Side-chain swaps in a minibinder against thioredoxin

Target, bacterial thioredoxin: MGALSVNSDNFDCEVLKCSKPVIVDFWASWCGPCMRLSPIIDEIADELSDKVKIVKVNTEENPSINTQYNVLSIPTLILFKNGKMIDSMIGVSSKKNISDWILSII

Starting binder: DRQAAAEAIAALRAQPGFDPKSVMLYNIVVDEEEGRVSFHLYNAERKQFYEVSVKRGELRIRPVPASYQ

Every structure and outcome here is computed by a model, not measured in an experiment.

1. The starting binder is the first incumbent, the design to beat. Its Asn27 touches target Pro33 and its Tyr42 rests against target Trp30, while Leu41 and Arg60 make no lasting contact. How does Asn27→Pro/Leu41→Phe/Tyr42→Arg/Arg60→Glu compare? Prediction: The swaps are predicted to be tolerated, without gain, so the incumbent stays. The binder docks differently, with Pro27 against target Thr59 and Val71 through Ile74, and Arg42 in a salt bridge with target Glu60. The new contacts may simply offset those lost.

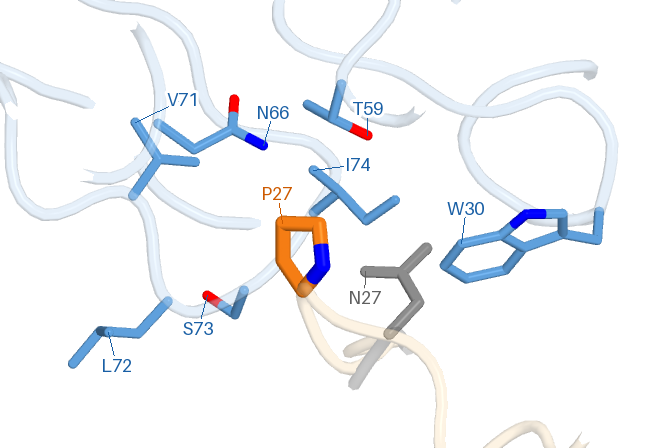
Asn27→Pro near target Trp30, Thr59 and Val71 through Ile74, with the old binder overlaid on the new pose (old side chain gray, new orange, target residues blue). In every panel, a dashed line is a polar contact in that particular model; some don't hold up in repeat predictions, and the text doesn't count them.

2. Binder Met24 nestles among target Trp30, Thr59 and Val71 through Ile74, and binder Tyr26 meets target Trp30, Cys31 and Ile74. What follows from Arg2→Val/Ile9→Ala/Met24→Glu/Tyr26→Ile, which also alters two noncontacting helix positions? Prediction: This mutant is strongly disfavored by the calculation and is dropped. No reliable docking emerges. Placing a charge in a largely nonpolar site is a plausible cause, though losing the aromatic ring may contribute.

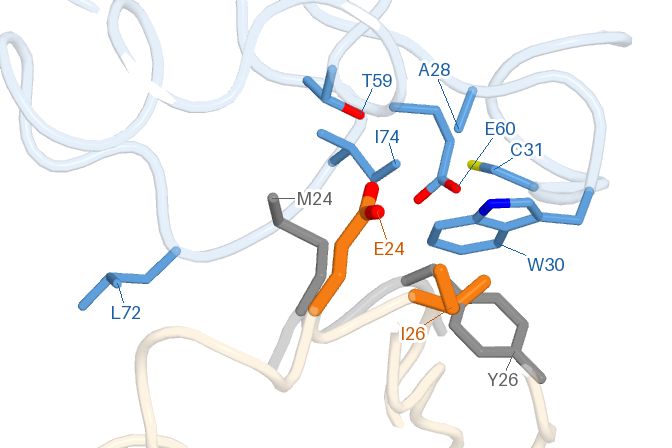
Met24→Glu/Tyr26→Ile superimposed on the earlier pose, near target Trp30, Cys31, Thr59, Leu72 and Ile74.

3. Next to Met24 on the binder's first strand, Leu25 forms backbone hydrogen bonds with target Leu72 and Ile74. Binder Tyr42 and Phe49, like Met24, touch target Trp30. What does Met24→Leu/Leu25→Asn/Tyr42→Gln/Phe49→Val do? Prediction: It is far less likely to bind, by the model, and is discarded. The binder cannot be placed with confidence, perhaps because several partners of target Trp30 change at once and asparagine suits a strand poorly.

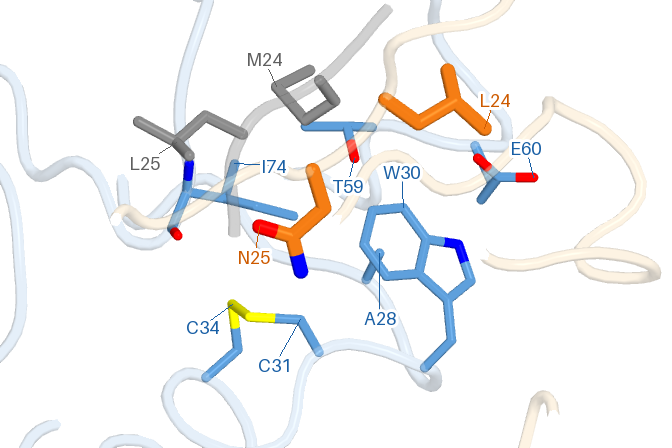
Met24→Leu/Leu25→Asn superimposed on the earlier pose, near target Trp30, Cys31, Thr59 and Ile74.

4. In Ala10→Ile/Ser22→Gly/Tyr42→Arg/Asn43→Ser, the only replaced residue with a steady contact is Tyr42, on the third strand beside target Trp30. How does the mutant fare? Prediction: It performs about as well as the incumbent in silico and is not adopted. Arg42 still lies against target Trp30 and adds a salt bridge to target Glu60, suggesting that arginine is a workable substitute for the ring.

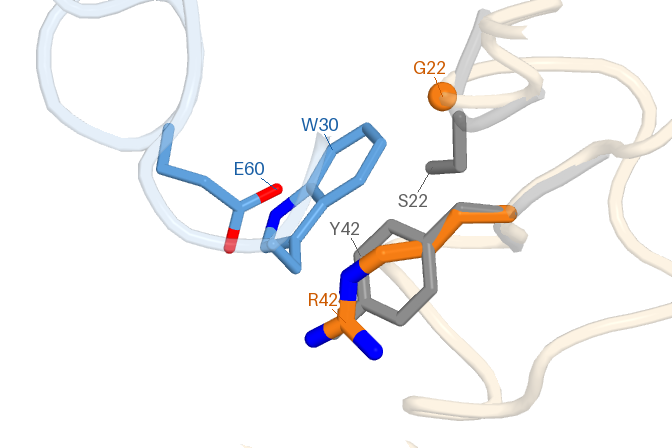
Tyr42→Arg/Ser22→Gly, with target Trp30 and Glu60.

5. Besides its backbone bonds, binder Leu25 touches target Ser73, whereas Gln15, Ser38 and Arg62 have no regular target partner. What is expected of Gln15→Glu/Leu25→Ile/Ser38→Thr/Arg62→Ile? Prediction: The mutant underperforms in silico, leaving the incumbent in place. Its docking is too uncertain for contacts to explain the loss, and no single swap can be blamed.

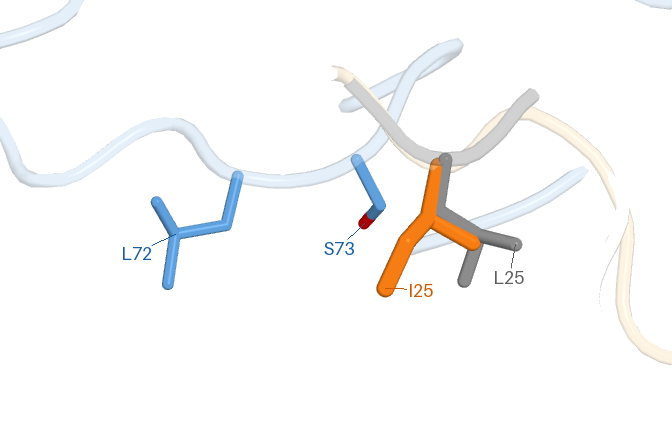
Leu25→Ile, with target Leu72 and Ser73.

6. Binder Leu25 pairs with the target backbone, Tyr42 touches target Trp30, the loop residue Ala44 grazes target Glu60, and Lys47 has no stable contact. What about Leu25→Ile/Tyr42→Arg/Ala44→Arg/Lys47→Arg? Prediction: Favored by the calculation, this mutant becomes the incumbent with all four swaps. Ile25 keeps the backbone bonds and also leans against target Leu72. Arg42 touches target Trp30 and forms a salt bridge with Glu60, Arg44 reaches target Glu60 and Pro63, and Met24 gains target Asn66. Since Ile25 and Arg42 each appeared earlier without a gain, the longer reach of Arg44, or the combination, may be responsible.

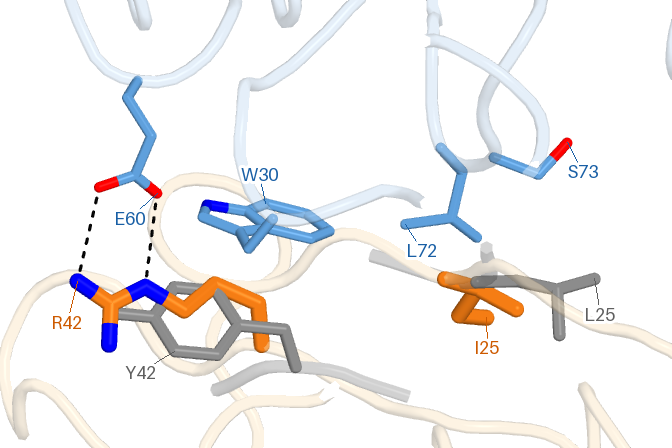
Leu25→Ile/Tyr42→Arg, with target Trp30, Glu60, Leu72 and Ser73.

7. Arg2 and Ala10 lie in the binder's first helix, neither steadily touching the target. What is the effect of Arg2→Leu/Ala10→Ile? Prediction: The pair is predicted to be severely damaging and is rejected. Neither new side chain engages the target, so the contacts offer no explanation.

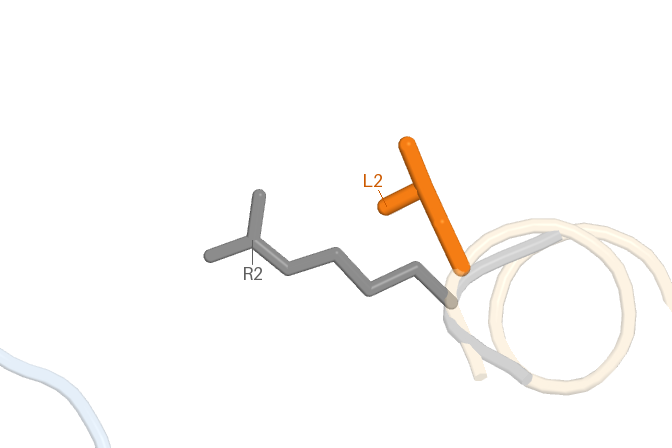
Arg2→Leu, with no target residue near enough to draw.

8. Binder Met24 and Tyr26 both touch target Trp30 and Ile74, among others. The loop residue Tyr68 lies against target Ser29 and Trp30, and Ser38 has no target partner. How does Met24→Leu/Tyr26→Phe/Ser38→Tyr/Tyr68→Asn perform? Prediction: These swaps are predicted to destabilize the complex and are not kept. Phe26 preserves the tyrosine's contacts, but Leu24 misses target Asn66 and Ser73, and Asn68 disengages. Branched leucine may fit less well than flexible methionine, and losing the ring at position 68 may add to the cost.

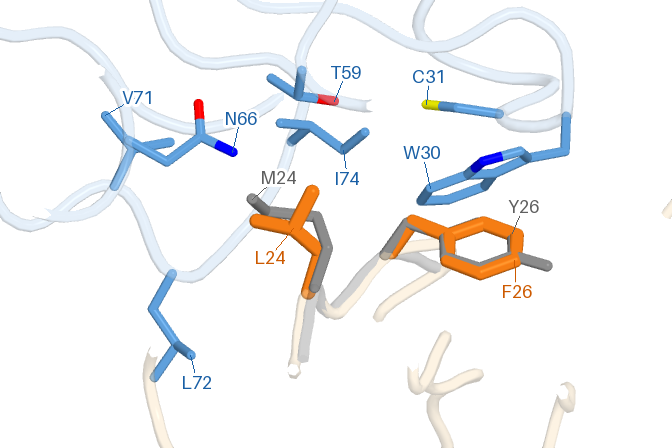
Met24→Leu/Tyr26→Phe, with target Trp30, Cys31, Thr59, Asn66 and Ile74.

9. Binder Ile9 brushes target Leu72, Ile25 sits against target Leu72 and Ser73, Ser67 skims target Trp30 through Gly32, and Tyr68 meets target Ser29 and Trp30. What comes of Ile9→Leu/Ile25→Val/Ser67→Thr/Tyr68→Ala? Prediction: By the model, the mutant is less likely to bind, and the incumbent stands. Val25 retains the backbone bonds but loses its packing against target Leu72, and the other three positions lose touch with the target. The smaller side chains at 25 and 68 probably cover too little nonpolar surface.

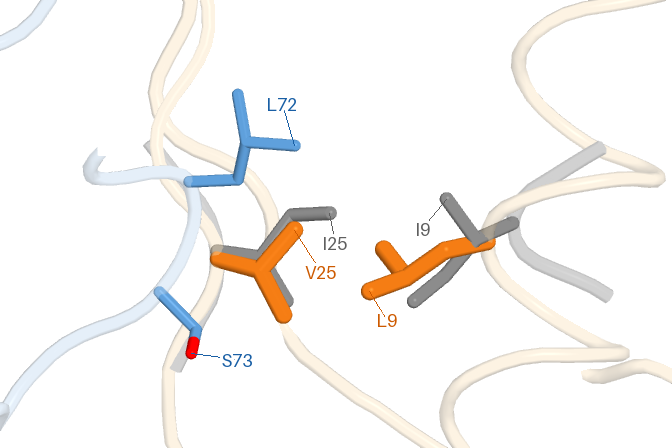
Ile25→Val/Ile9→Leu, with target Leu72 and Ser73.

10. Binder Met24 occupies the site lined by target Trp30, Val71 and Ile74, while Arg42 touches target Trp30 and pairs with Glu60. How does the model treat Met24→Gln/Arg42→Met? Prediction: The mutant underperforms by a wide margin in silico and is set aside. No convincing complex is found. Glutamine brings a polar amide to a greasy site, and methionine cannot form a salt bridge; either could account for the drop.

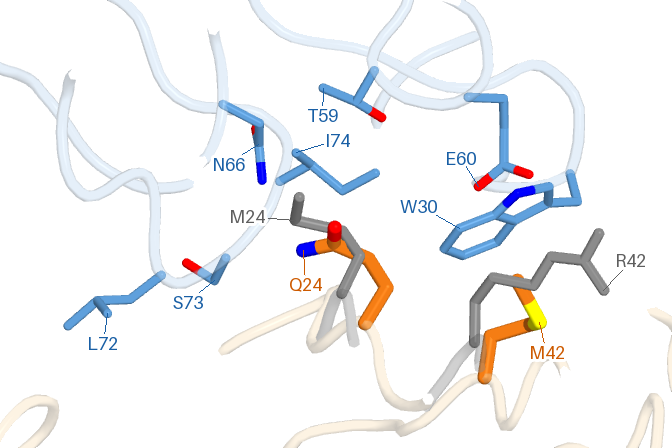
Met24→Gln/Arg42→Met, with target Trp30, Thr59, Glu60, Leu72 and Ile74.

11. Arg13, on the binder's first helix, only grazes target Leu72, and Leu41, on its third strand, has no persistent contact. What happens with Arg13→Phe/Leu41→Ala? Prediction: The mutant outperforms the incumbent in silico, and both swaps are carried forward. Phe13 settles against target Leu72, and binder Lys21 now reaches target Thr67. A nonpolar ring likely suits the leucine better than a charged group does, although an indirect effect of Ala41 cannot be excluded.

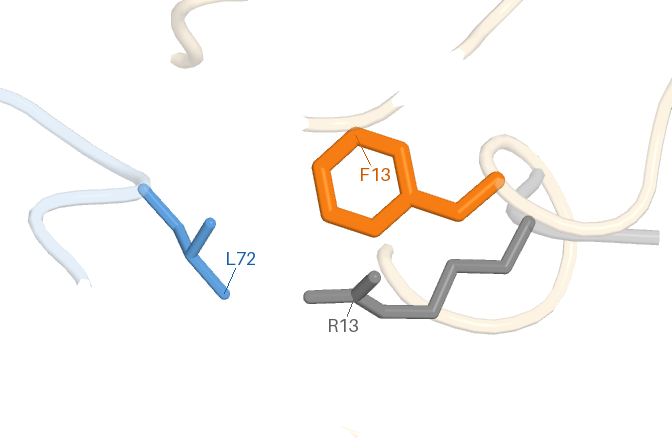
Arg13→Phe, with target Leu72.

12. Phe49, on the binder's fourth strand, rests against target Trp30, while Arg2 remains without a target partner. Where does Arg2→Leu/Phe49→His leave the design? Prediction: It is neither favored nor disfavored by the calculation, so the incumbent is retained. His49 still meets target Trp30, and Arg42 adds packing against target Glu60. One flat aromatic ring can apparently stand in for another.

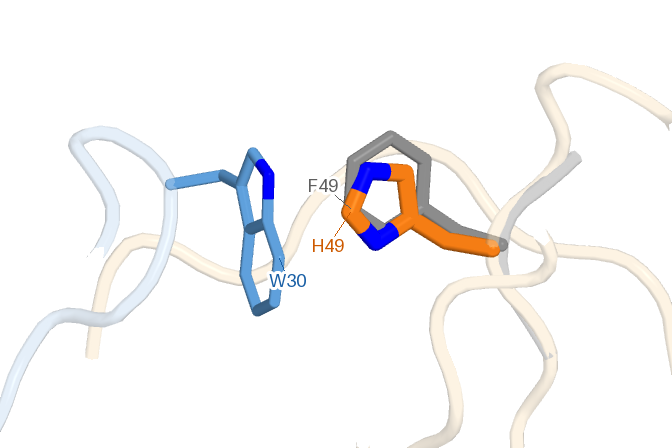
Phe49→His, with target Trp30.

13. The binder's loop residue Lys21 touches target Thr67, and its Phe49 touches target Trp30. What results from Lys21→Thr/Phe49→Arg? Prediction: The swaps are predicted to be damaging and are left behind. Thr21 only brushes target Pro63 and Thr67, and Arg49 scarcely reaches target Trp30. Binder Tyr26 also loses target Cys31, and Tyr68 loses target Trp30. Shorter reach at 21 and a missing ring at 49 may together loosen the interface.

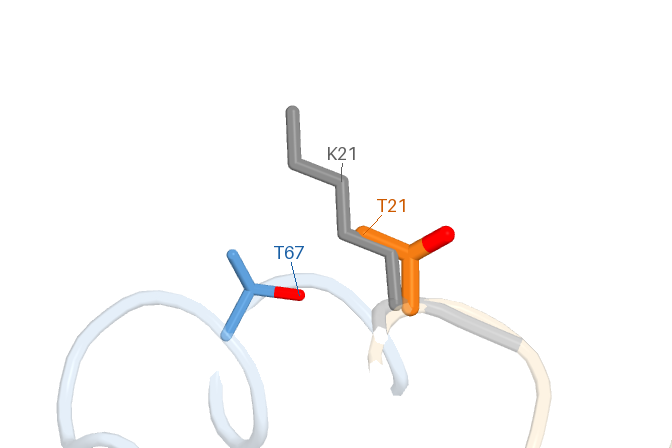
Lys21→Thr, with target Thr67.

14. Binder Asn27 sits in a loop against target Pro33, and Phe49 flanks target Trp30. How does Asn27→Asp/Phe49→Val turn out? Prediction: It is predicted to destabilize the complex greatly, and the incumbent holds. Asp27 keeps its contact, but Val49 has none. Binder Tyr68 leaves target Trp30, Arg44 leaves target Pro63, and the Arg42 salt bridge breaks. Valine is probably too short to replace the ring, though the new charge at 27 could also matter.

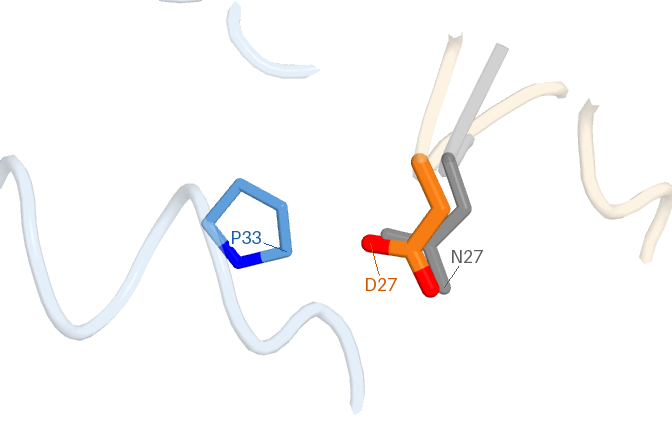
Asn27→Asp, with target Pro33.

15. Gln15→Glu/Pro16→Arg/Met24→Leu/Gln48→Glu changes three noncontacting binder residues along with Met24, whose target partners include Trp30, Asn66 and Ser73. What does the calculation give? Prediction: The mutant is heavily disfavored and goes no further. Leu24 again misses target Asn66 and Ser73. Binder Ala6 and Glu7 replace Phe13 and Ile25 in packing against target Leu72, and Arg2 reaches target Ile90. This suggests a shifted helix, possibly from the loop swaps at 15 and 16, on top of a poorer fit at 24.

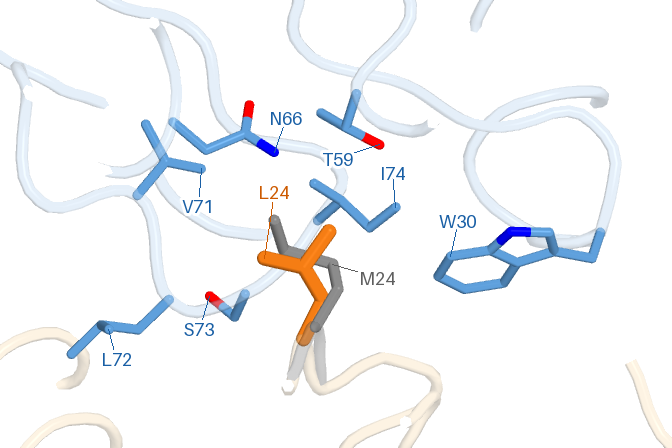
Met24→Leu, with target Trp30, Thr59, Asn66 and Val71 through Ile74.

16. Binder Arg42 touches target Trp30 and forms the salt bridge to Glu60, while Arg44 lies against target Glu60 and Pro63. What if Arg42→Tyr/Arg44→Ala restores the starting residues? Prediction: The reversal makes the design less likely to bind, by the model, so both arginines stay. Tyr42 keeps only target Trp30, Ala44 loses contact, and binder Lys21 leaves target Thr67. The arginines appear to help as a pair, probably by engaging the target's acidic Glu60, but their separate shares are unresolved.

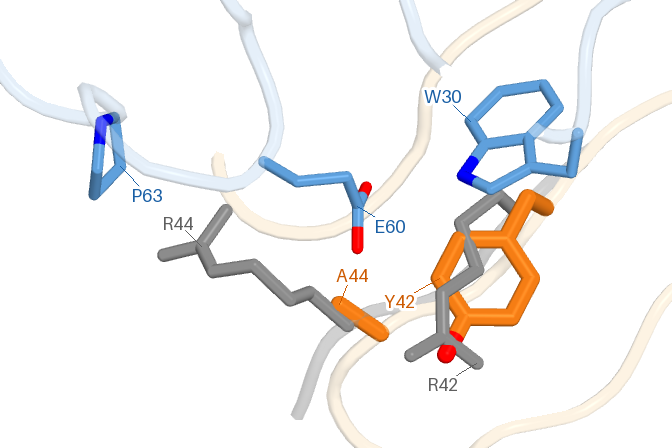
Arg42→Tyr/Arg44→Ala, with target Trp30, Glu60 and Pro63.

The best design overall is mutant 11, carrying Arg13→Phe/Leu25→Ile/Leu41→Ala/Tyr42→Arg/Ala44→Arg/Lys47→Arg. It far outperforms the starting binder in silico, and its interface is predicted with confidence.

Final binder: DRQAAAEAIAALFAQPGFDPKSVMIYNIVVDEEEGRVSFHARNRERRQFYEVSVKRGELRIRPVPASYQ

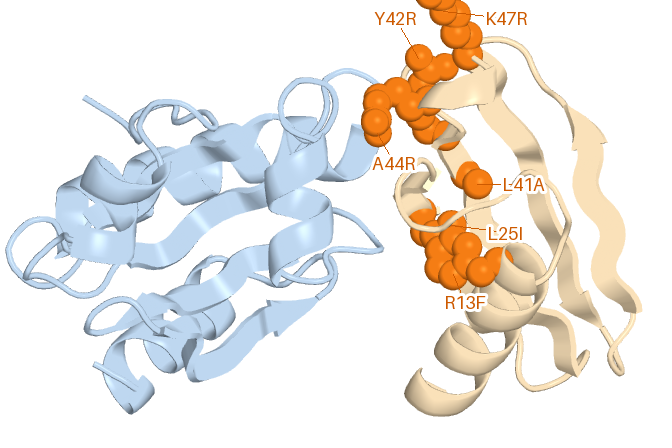
The final complex, with the target pale blue, the binder pale orange and side chains that differ from the start as orange spheres.

The predictions favor a binder whose first strand forms backbone hydrogen bonds from position 25 to target Leu72 and Ile74. Isoleucine or leucine serves there, flanked by Met24 in the largely nonpolar site and an aromatic ring at 26. They also favor surrounding target Trp30 with rings: binder Tyr26, Tyr68, and phenylalanine or histidine at 49. Around this core, the model prefers arginines at 42 and 44 facing target Glu60, Phe13 against target Leu72, and possibly the long Lys21 reaching target Thr67.

The swaps to avoid, by the model, are charged, polar or branched replacements for Met24, valine or arginine at 49, and small residues at 68. Each was tried alongside other swaps, so these are inferences from recurring patterns, and even positions with no target contact cannot be assumed free to change.